The site on 6,7-dimethyl-8-ribityllumazine synthase from a Dehalococcoidia bacterium posed a mixed chemical problem. Aromatic and aliphatic side chains lay among charged and polar ones, so a binder had to cover greasy surface while accommodating groups that prefer water.

Target sequence: MTEIAPDSNGEGLRVCIVVAEWNAFVTHKLLEGAKSGLRENGVQSDDITIAWVPGSFEVPAATRWSAESGRFDAVIALGTVIKGETDHYEHIASQAAAGIMETSQATGVPVVFGVLTCETPEQALDRAGGTQGNKGEEAATAAIQMARLRQRLA

Starting binder, a helical miniprotein of 64 residues: MTERYKRALRRVIRFYARRGMAGVVRFIARYAREHDGDDETADYLIDTLNRLYPEERAKAAAAN

Backbone model:
Amino acid sequence: MTEIAPDSNGEGLRVCIVVAEWNAFVTHKLLEGAKSGLRENGVQSDDITIAWVPGSFEVPAATRWSAESGRFDAVIALGTVIKGETDHYEHIASQAAAGIMETSQATGVPVVFGVLTCETPEQALDRAGGTQGNKGEEAATAAIQMARLRQRLA
Amino acid sequence: MTERYKRALRRVIRFYARRGMAGVVRFIARYAREHDGDDETADYLIDTLNRLYPEERAKAAAAN
Repeated sequence: MTEIAPDSNGEGLRVCIVVAEWNAFVTHKLLEGAKSGLRENGVQSDDITIAWVPGSFEVPAATRWSAESGRFDAVIALGTVIKGETDHYEHIASQAAAGIMETSQATGVPVVFGVLTCETPEQALDRAGGTQGNKGEEAATAAIQMARLRQRLA
Repeated sequence: MTERYKRALRRVIRFYARRGMAGVVRFIARYAREHDGDDETADYLIDTLNRLYPEERAKAAAAN
């Protein structure tokens, strides 16, 4: 029996962060968390690419382009959908998650889903550096671990 | 503050104010000031809300 331990060593990894501009008061905080998490784990600033998209609808497309480009070892998708922004916010979040999962499966490049779905702005802020930590930072750690796991399994 | 970030914040301000939910904008500003110590963002949110929606200035004064 062989166990592959989690590996958070980001040295040499190239990472793309796809971040939605909508709900910028949250997504900028998620981005700062993701950048911090990558750098704390050894990813060099020159190896981090930030791609802004208008909203969570556009996240899957840019994620797909990033993963297919061959330029990145992992992709982090950041966004925020808050109840009441649209009549079908649940479907937007579900479709973004499905598109991101499909991208990772089709390309073999890990894509970490960091799109928040919350009922209130306060809930989103609490998860973007507030009382519930920073989901962007968590996504960065997961991205590194998945990139390293892929290297070991592939 | 970048012009891109200001533009993104104005979109949020208009979204909530048009729906009678300007209180959300005031909450975001208070959070920025009190939690983040970010007076610049907090001031921008309040000043822009009041400039774009003058009726909100009167409501905020009455609430105090």

Nothing was measured in a lab; every structure and outcome was computed. Each trial edited the incumbent, the best binder so far, and only edits that displaced it were carried forward.

Trial 1 changed tyrosine 5 to valine, leucine 9 to glutamine and aspartate 36 to tryptophan. On the target, the tyrosine had touched Ala24 and His28, the leucine had grazed Phe25, and the aspartate had paired with Lys29. The result was a poorer predicted binder. It could not be placed reliably, so no contacts explained the loss.

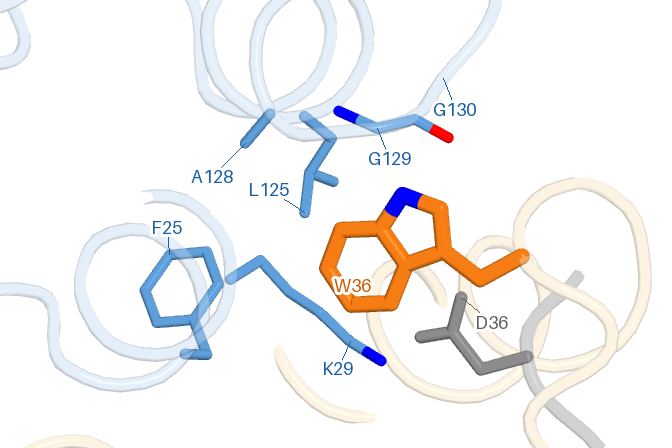
Aspartate 36 (gray) to tryptophan (orange), with target residues including Phe25, Lys29 and Leu125 in blue. In every panel, a dashed line is a polar contact in that particular model; the discussion ignores those that don't recur across predictions.

Trial 2 changed alanine 8, on the first helix against target Glu21, to methionine. This was predicted to impair binding. Methionine also reached target Ala24 and Trp52, but binder Val12 lost target Trp22, suggesting that the bulk shifted the helix.

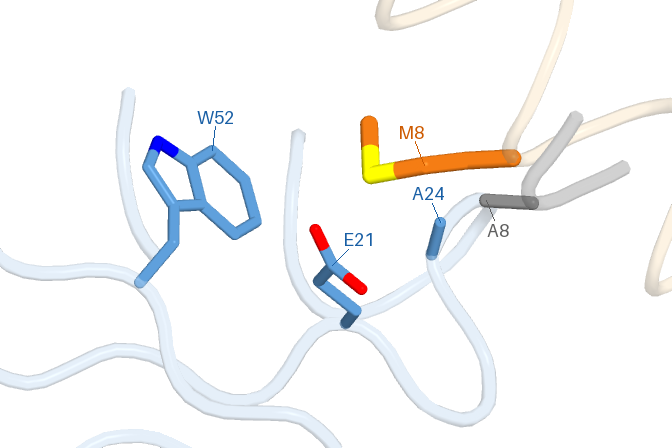
Alanine 8 to methionine, with target Glu21, Ala24 and Trp52.

Trial 3 combined tyrosine 5 to phenylalanine with two second-helix edits, isoleucine 28 to leucine and tyrosine 31 to tryptophan, whose old side chains had met target Phe25 and Leu125, respectively. By the model, the variant was less likely to bind. Tryptophan added target Phe25, while binder Val12 lost target Trp22 and Phe25. One helix may have gained packing at the other's expense.

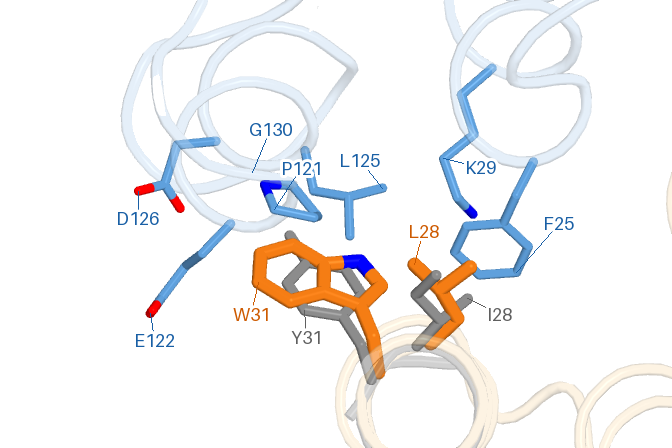
Tyrosine 31 to tryptophan and isoleucine 28 to leucine, with target Phe25 and Leu125.

Trial 4 changed phenylalanine 15 to histidine, tyrosine 16 to phenylalanine and alanine 22 to proline. The old phenylalanine had rested on target Trp22 and Glu85, the tyrosine had brushed Ile82, Glu85 and Pro121, and the alanine had no lasting partner. Predicted binding was impaired. No dependable arrangement emerged, leaving the cause unresolved.

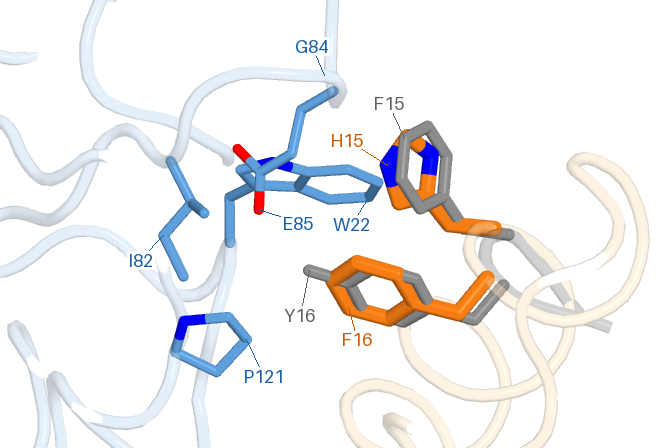
Phenylalanine 15 to histidine and tyrosine 16 to phenylalanine, with target Trp22 and Glu85.

Trial 5 changed tyrosine 5 to phenylalanine, leucine 9 to isoleucine and isoleucine 28 to serine, at positions facing target Ala24, Phe25 and His28. This made a far poorer predicted binder, with no trustworthy placement. Serine may have removed hydrophobic cover from Phe25, though it was not tested alone.

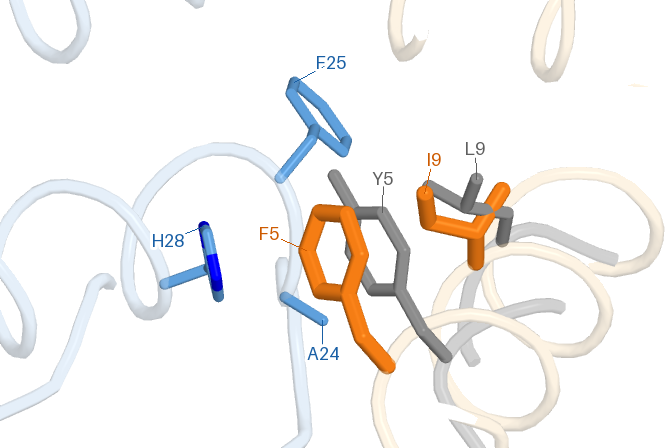
Tyrosine 5 to phenylalanine and leucine 9 to isoleucine, with target Ala24, Phe25 and His28.

Trial 6 joined tyrosine 5 to phenylalanine and tyrosine 31 to tryptophan with valine 12 to glutamine. The valine had lain against target Trp22 and Phe25. The set was predicted to improve binding and became the incumbent. Glutamine hydrogen-bonded to target Asn23, including its backbone, and both new rings reached Phe25. Since those rings had also appeared in trial 3, glutamine was a plausible contributor, though not isolated.

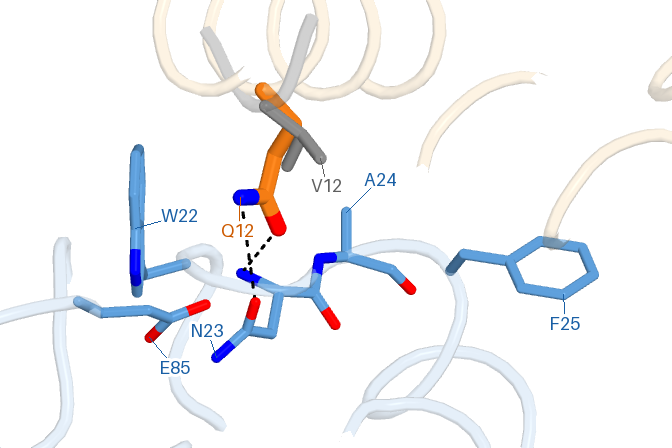
Valine 12 to glutamine, with target Trp22, Asn23 and Phe25.

Trial 7 changed valine 24, on the second helix against target Pro121, to aspartate. The model made this variant more likely to bind, and the edit was kept. Aspartate still touched Pro121, now joined by binder Ile28, while binder Tyr16 and Met21 settled against target Glu85 and Gly84. A small repositioning may have helped, as aspartate's own contact explained little.

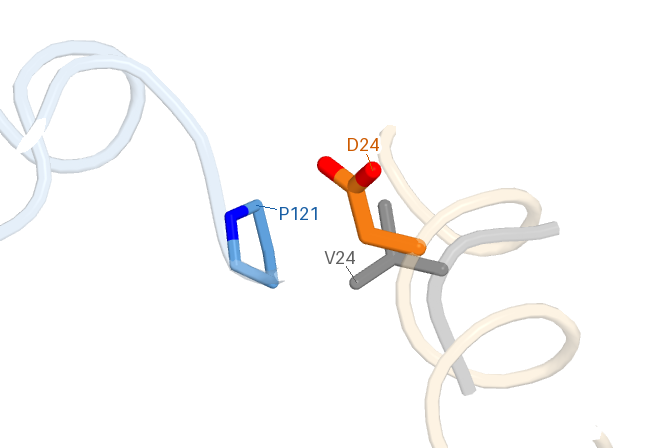
Valine 24 to aspartate, with target Pro121.

Trial 8 changed phenylalanine 15 to tryptophan, tryptophan 31 to isoleucine and histidine 35 to tyrosine. On the target, the phenylalanine had met Trp22 and Glu85, the tryptophan had spanned Phe25, Leu125, Asp126 and Gly130, and the histidine had skimmed Gly129 and Gly130. Predicted binding was greatly impaired. The binder's position was uncertain, but losing the broad ring at 31 was one possible cause.

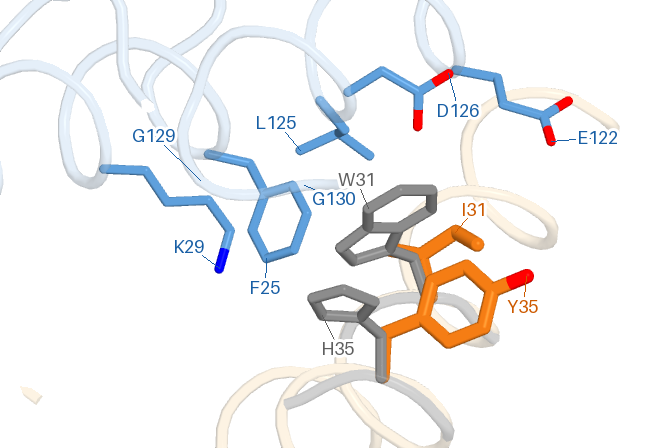
Tryptophan 31 to isoleucine and histidine 35 to tyrosine, with target Phe25, Leu125 and Gly130.

Trial 9 changed glutamine 12 to lysine, phenylalanine 15 to valine and isoleucine 28 to alanine. Together they had covered target Trp22, Asn23, Phe25, Glu85 and Pro121. The variant was far less likely to bind, by the model. Lysine kept a hydrogen bond to Asn23 and paired with Glu85, but valine lost Glu85 and alanine lost Pro121. Reduced packing may have outweighed the new charge pair.

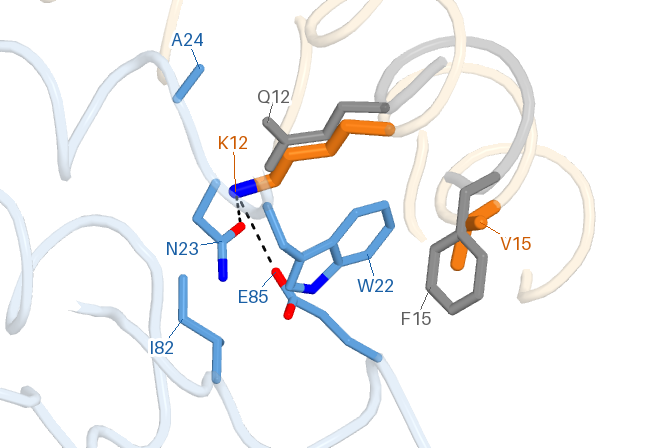
Glutamine 12 to lysine and phenylalanine 15 to valine, with target Trp22, Asn23 and Glu85.

Trial 10 repeated alanine 8 to methionine in the newer incumbent, where alanine still touched target Glu21. A poorer predicted binder resulted. Methionine added target Trp22 and Ala24, but binder Arg11 lost its salt bridge to Glu21, perhaps through crowding.

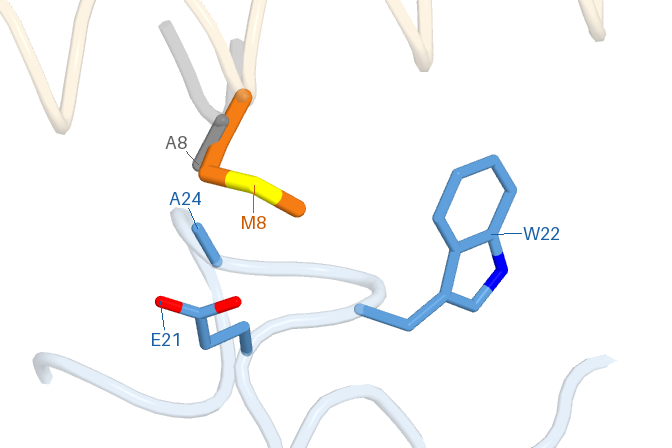
Alanine 8 to methionine, with target Glu21, Trp22 and Ala24.

Trial 11 changed arginine 4 to glutamine, tyrosine 16 to asparagine and phenylalanine 27 to tyrosine. Their target partners had been Glu21 and Trp52 for arginine, Glu85 for tyrosine, and Pro121 and Glu122 for phenylalanine. Predicted binding was essentially unchanged, and the incumbent stayed. Asparagine made no stable contact, but binder Gln4 and Gln12 hydrogen-bonded to Glu21 and Glu85, possibly compensating, while the new tyrosine met target Glu122 and Leu125.

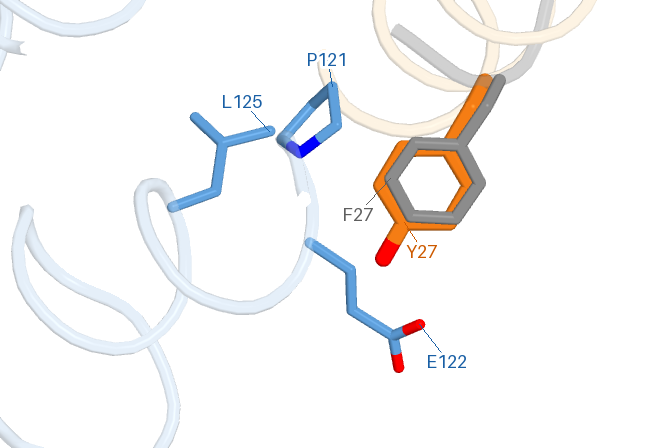
Phenylalanine 27 to tyrosine, with target Pro121, Glu122 and Leu125.

Trial 12 changed glutamine 12, which touched target Trp22 and hydrogen-bonded to Asn23, to arginine. This alone was predicted to impair binding severely. Arginine kept both interactions and formed a salt bridge with target Glu85, yet binder Arg11, Met21 and Ile28 each lost packing. The longer side chain probably unsettled the wider fit.

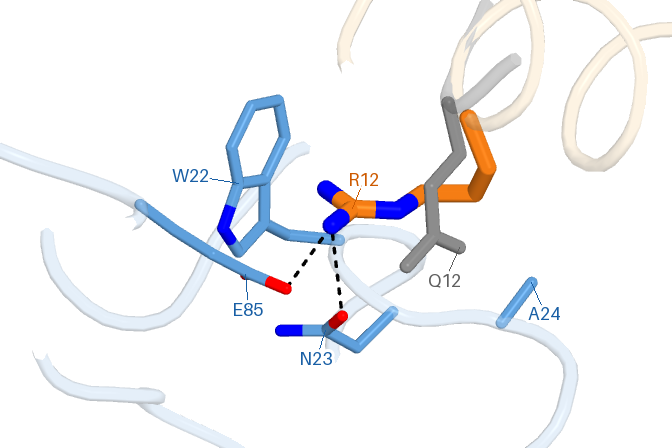
Glutamine 12 to arginine, with target Trp22, Asn23 and Glu85.

Trial 13 changed arginine 4 to tryptophan, arginine 11 to lysine and glutamine 12 to serine. Both arginines had paired with target Glu21, and the glutamine had bonded to Asn23. By the model, binding became far less likely. Only lysine kept a Glu21 salt bridge, and serine touched target Phe25 instead of Asn23. A thinner polar network was a likely reason.

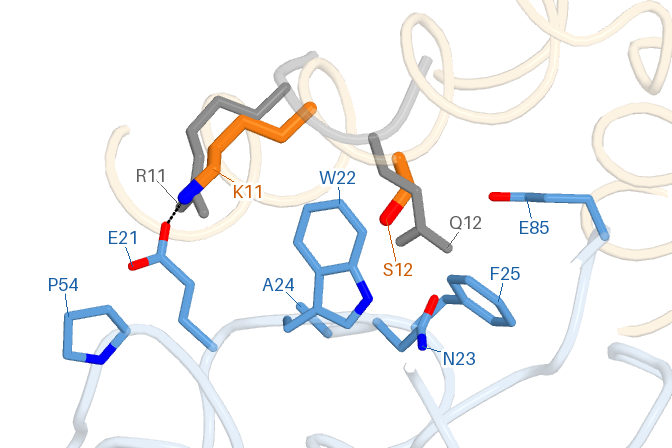
Glutamine 12 to serine and arginine 11 to lysine, with target Glu21, Trp22 and Asn23.

Trial 14 changed phenylalanine 5, which lay across target Ala24, Phe25 and His28, to glutamine. The outcome was a much poorer predicted binder. Glutamine retained only His28, suggesting that a flexible amide could not replace a ring on this largely nonpolar patch.

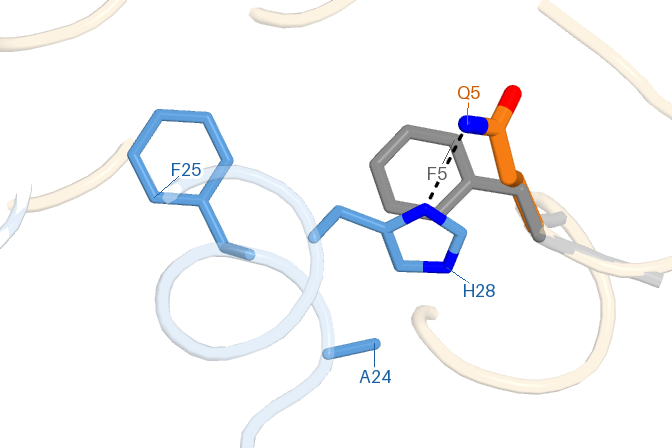
Phenylalanine 5 to glutamine, with target Ala24, Phe25 and His28.

Trial 15 changed tryptophan 31, in contact with target Phe25, Leu125, Asp126 and Gly130, to leucine. Predicted binding was sharply impaired. Leucine kept Leu125 but otherwise met target Pro121 and Glu122, and binder Phe15 and Tyr16 stopped packing against target Glu85. The smaller side chain apparently could not bridge the two target helices.

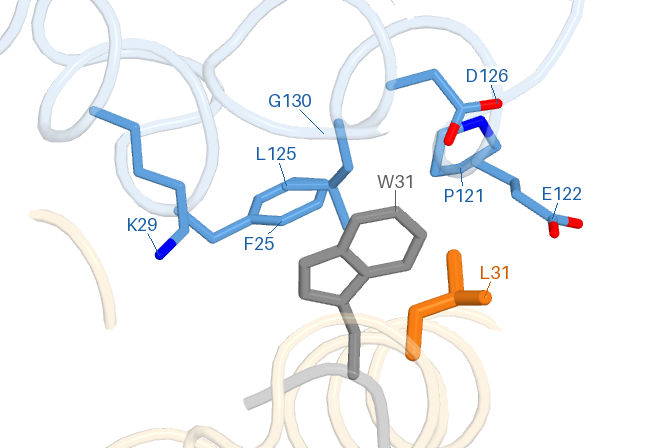
Tryptophan 31 to leucine, with target Phe25, Pro121 and Leu125.

Trial 16 changed phenylalanine 15 to tyrosine, alanine 32 to aspartate and, on the third helix, threonine 41 to leucine. The phenylalanine had touched target Trp22 and Glu85, and the other two Phe25. This gave a better predicted binder, which became the incumbent. Tyrosine kept the ring's partners, aspartate formed a salt bridge with target Lys29, and leucine only grazed target His28. The charge pair may have helped, but no edit was isolated.

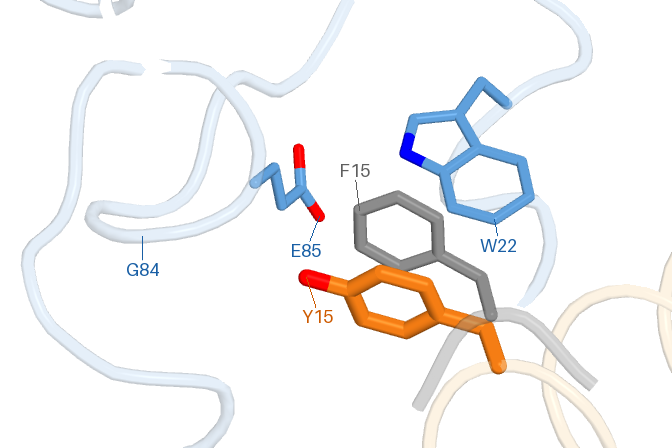
Phenylalanine 15 to tyrosine, with target Trp22, Gly84 and Glu85.

Trial 17 changed phenylalanine 5 to leucine, alanine 8 to methionine and glutamine 12 to phenylalanine. These had covered target Glu21 through Phe25, plus His28. The model made the variant far less likely to bind. Leucine held only His28, methionine added target Ala24 and Trp52, and the new phenylalanine held only Phe25. Losing the ring at 5 and the Asn23 hydrogen bonds may both have mattered.

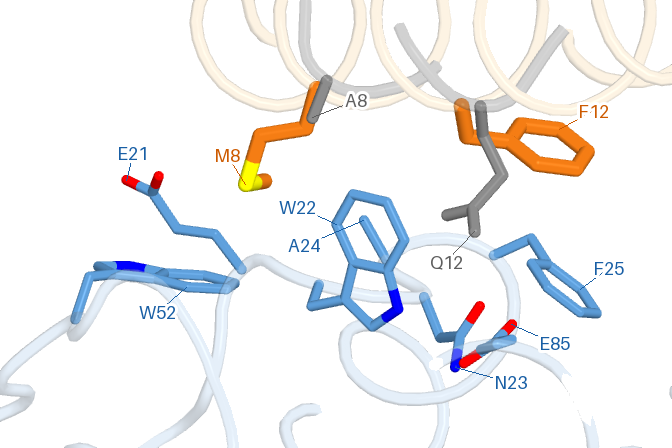
Glutamine 12 to phenylalanine and alanine 8 to methionine, with target Glu21, Asn23 and Phe25.

Trial 18 applied alanine 8 to methionine alone, with alanine again resting on target Glu21. Predicted binding held about level, and the edit was not kept. Methionine reached target Ala24 and Trp52 with no contacts lost elsewhere, which may explain why it was tolerated here.

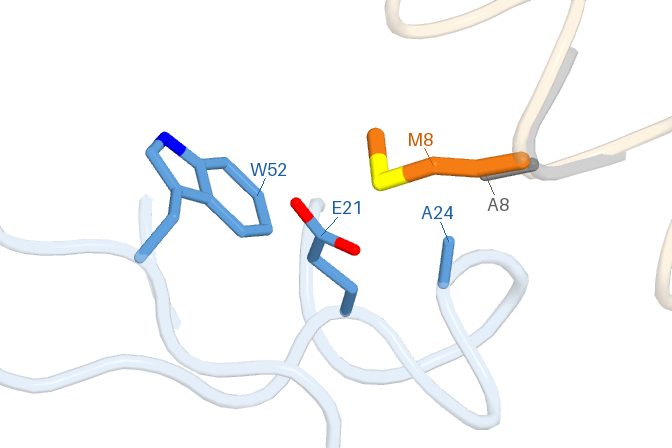
Alanine 8 to methionine, with target Glu21, Ala24 and Trp52.

The best design was the incumbent from trial 16, carrying the edits of trials 6, 7 and 16. It was a far better predicted binder than the start, with a confidently modelled interface.

Final sequence: MTERFKRALRRQIRYYARRGMAGDVRFIARWDREHDGDDELADYLIDTLNRLYPEERAKAAAAN

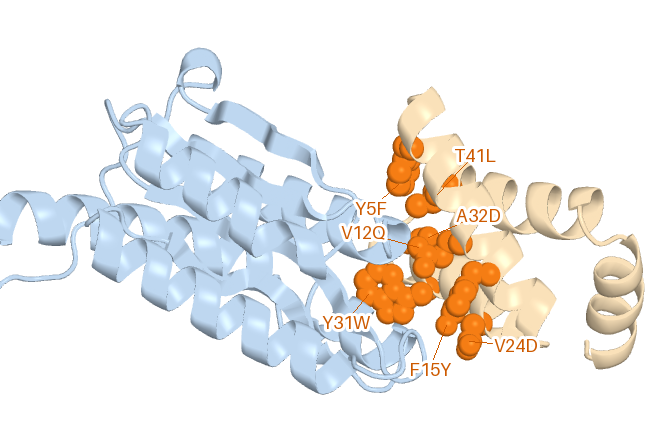
The final complex, with the target pale blue, the binder pale orange and side chains that differ from the start as orange spheres.

On the binder's first helix, the predictions favored an aromatic ring at 5 against target Ala24 and His28, and phenylalanine or tyrosine at 15 against Trp22 and Glu85. Between them, glutamine at 12 hydrogen-bonded to target Asn23. Arginines at 4 and 11 paired with target Glu21, although the one at 4 seemed replaceable.

On the second helix, they favored aspartate at 24, for unclear reasons, isoleucine at 28 against target Phe25 and Pro121, tryptophan at 31 across Leu125 and the neighboring glycine loop, and aspartates at 32 and 36 beside Lys29. They argued against glutamine at 5, arginine at 12 and smaller aliphatic residues at 31, while methionine at 8 never outperformed alanine. Added contacts, even salt bridges, often failed to improve predicted binding when packing was lost elsewhere.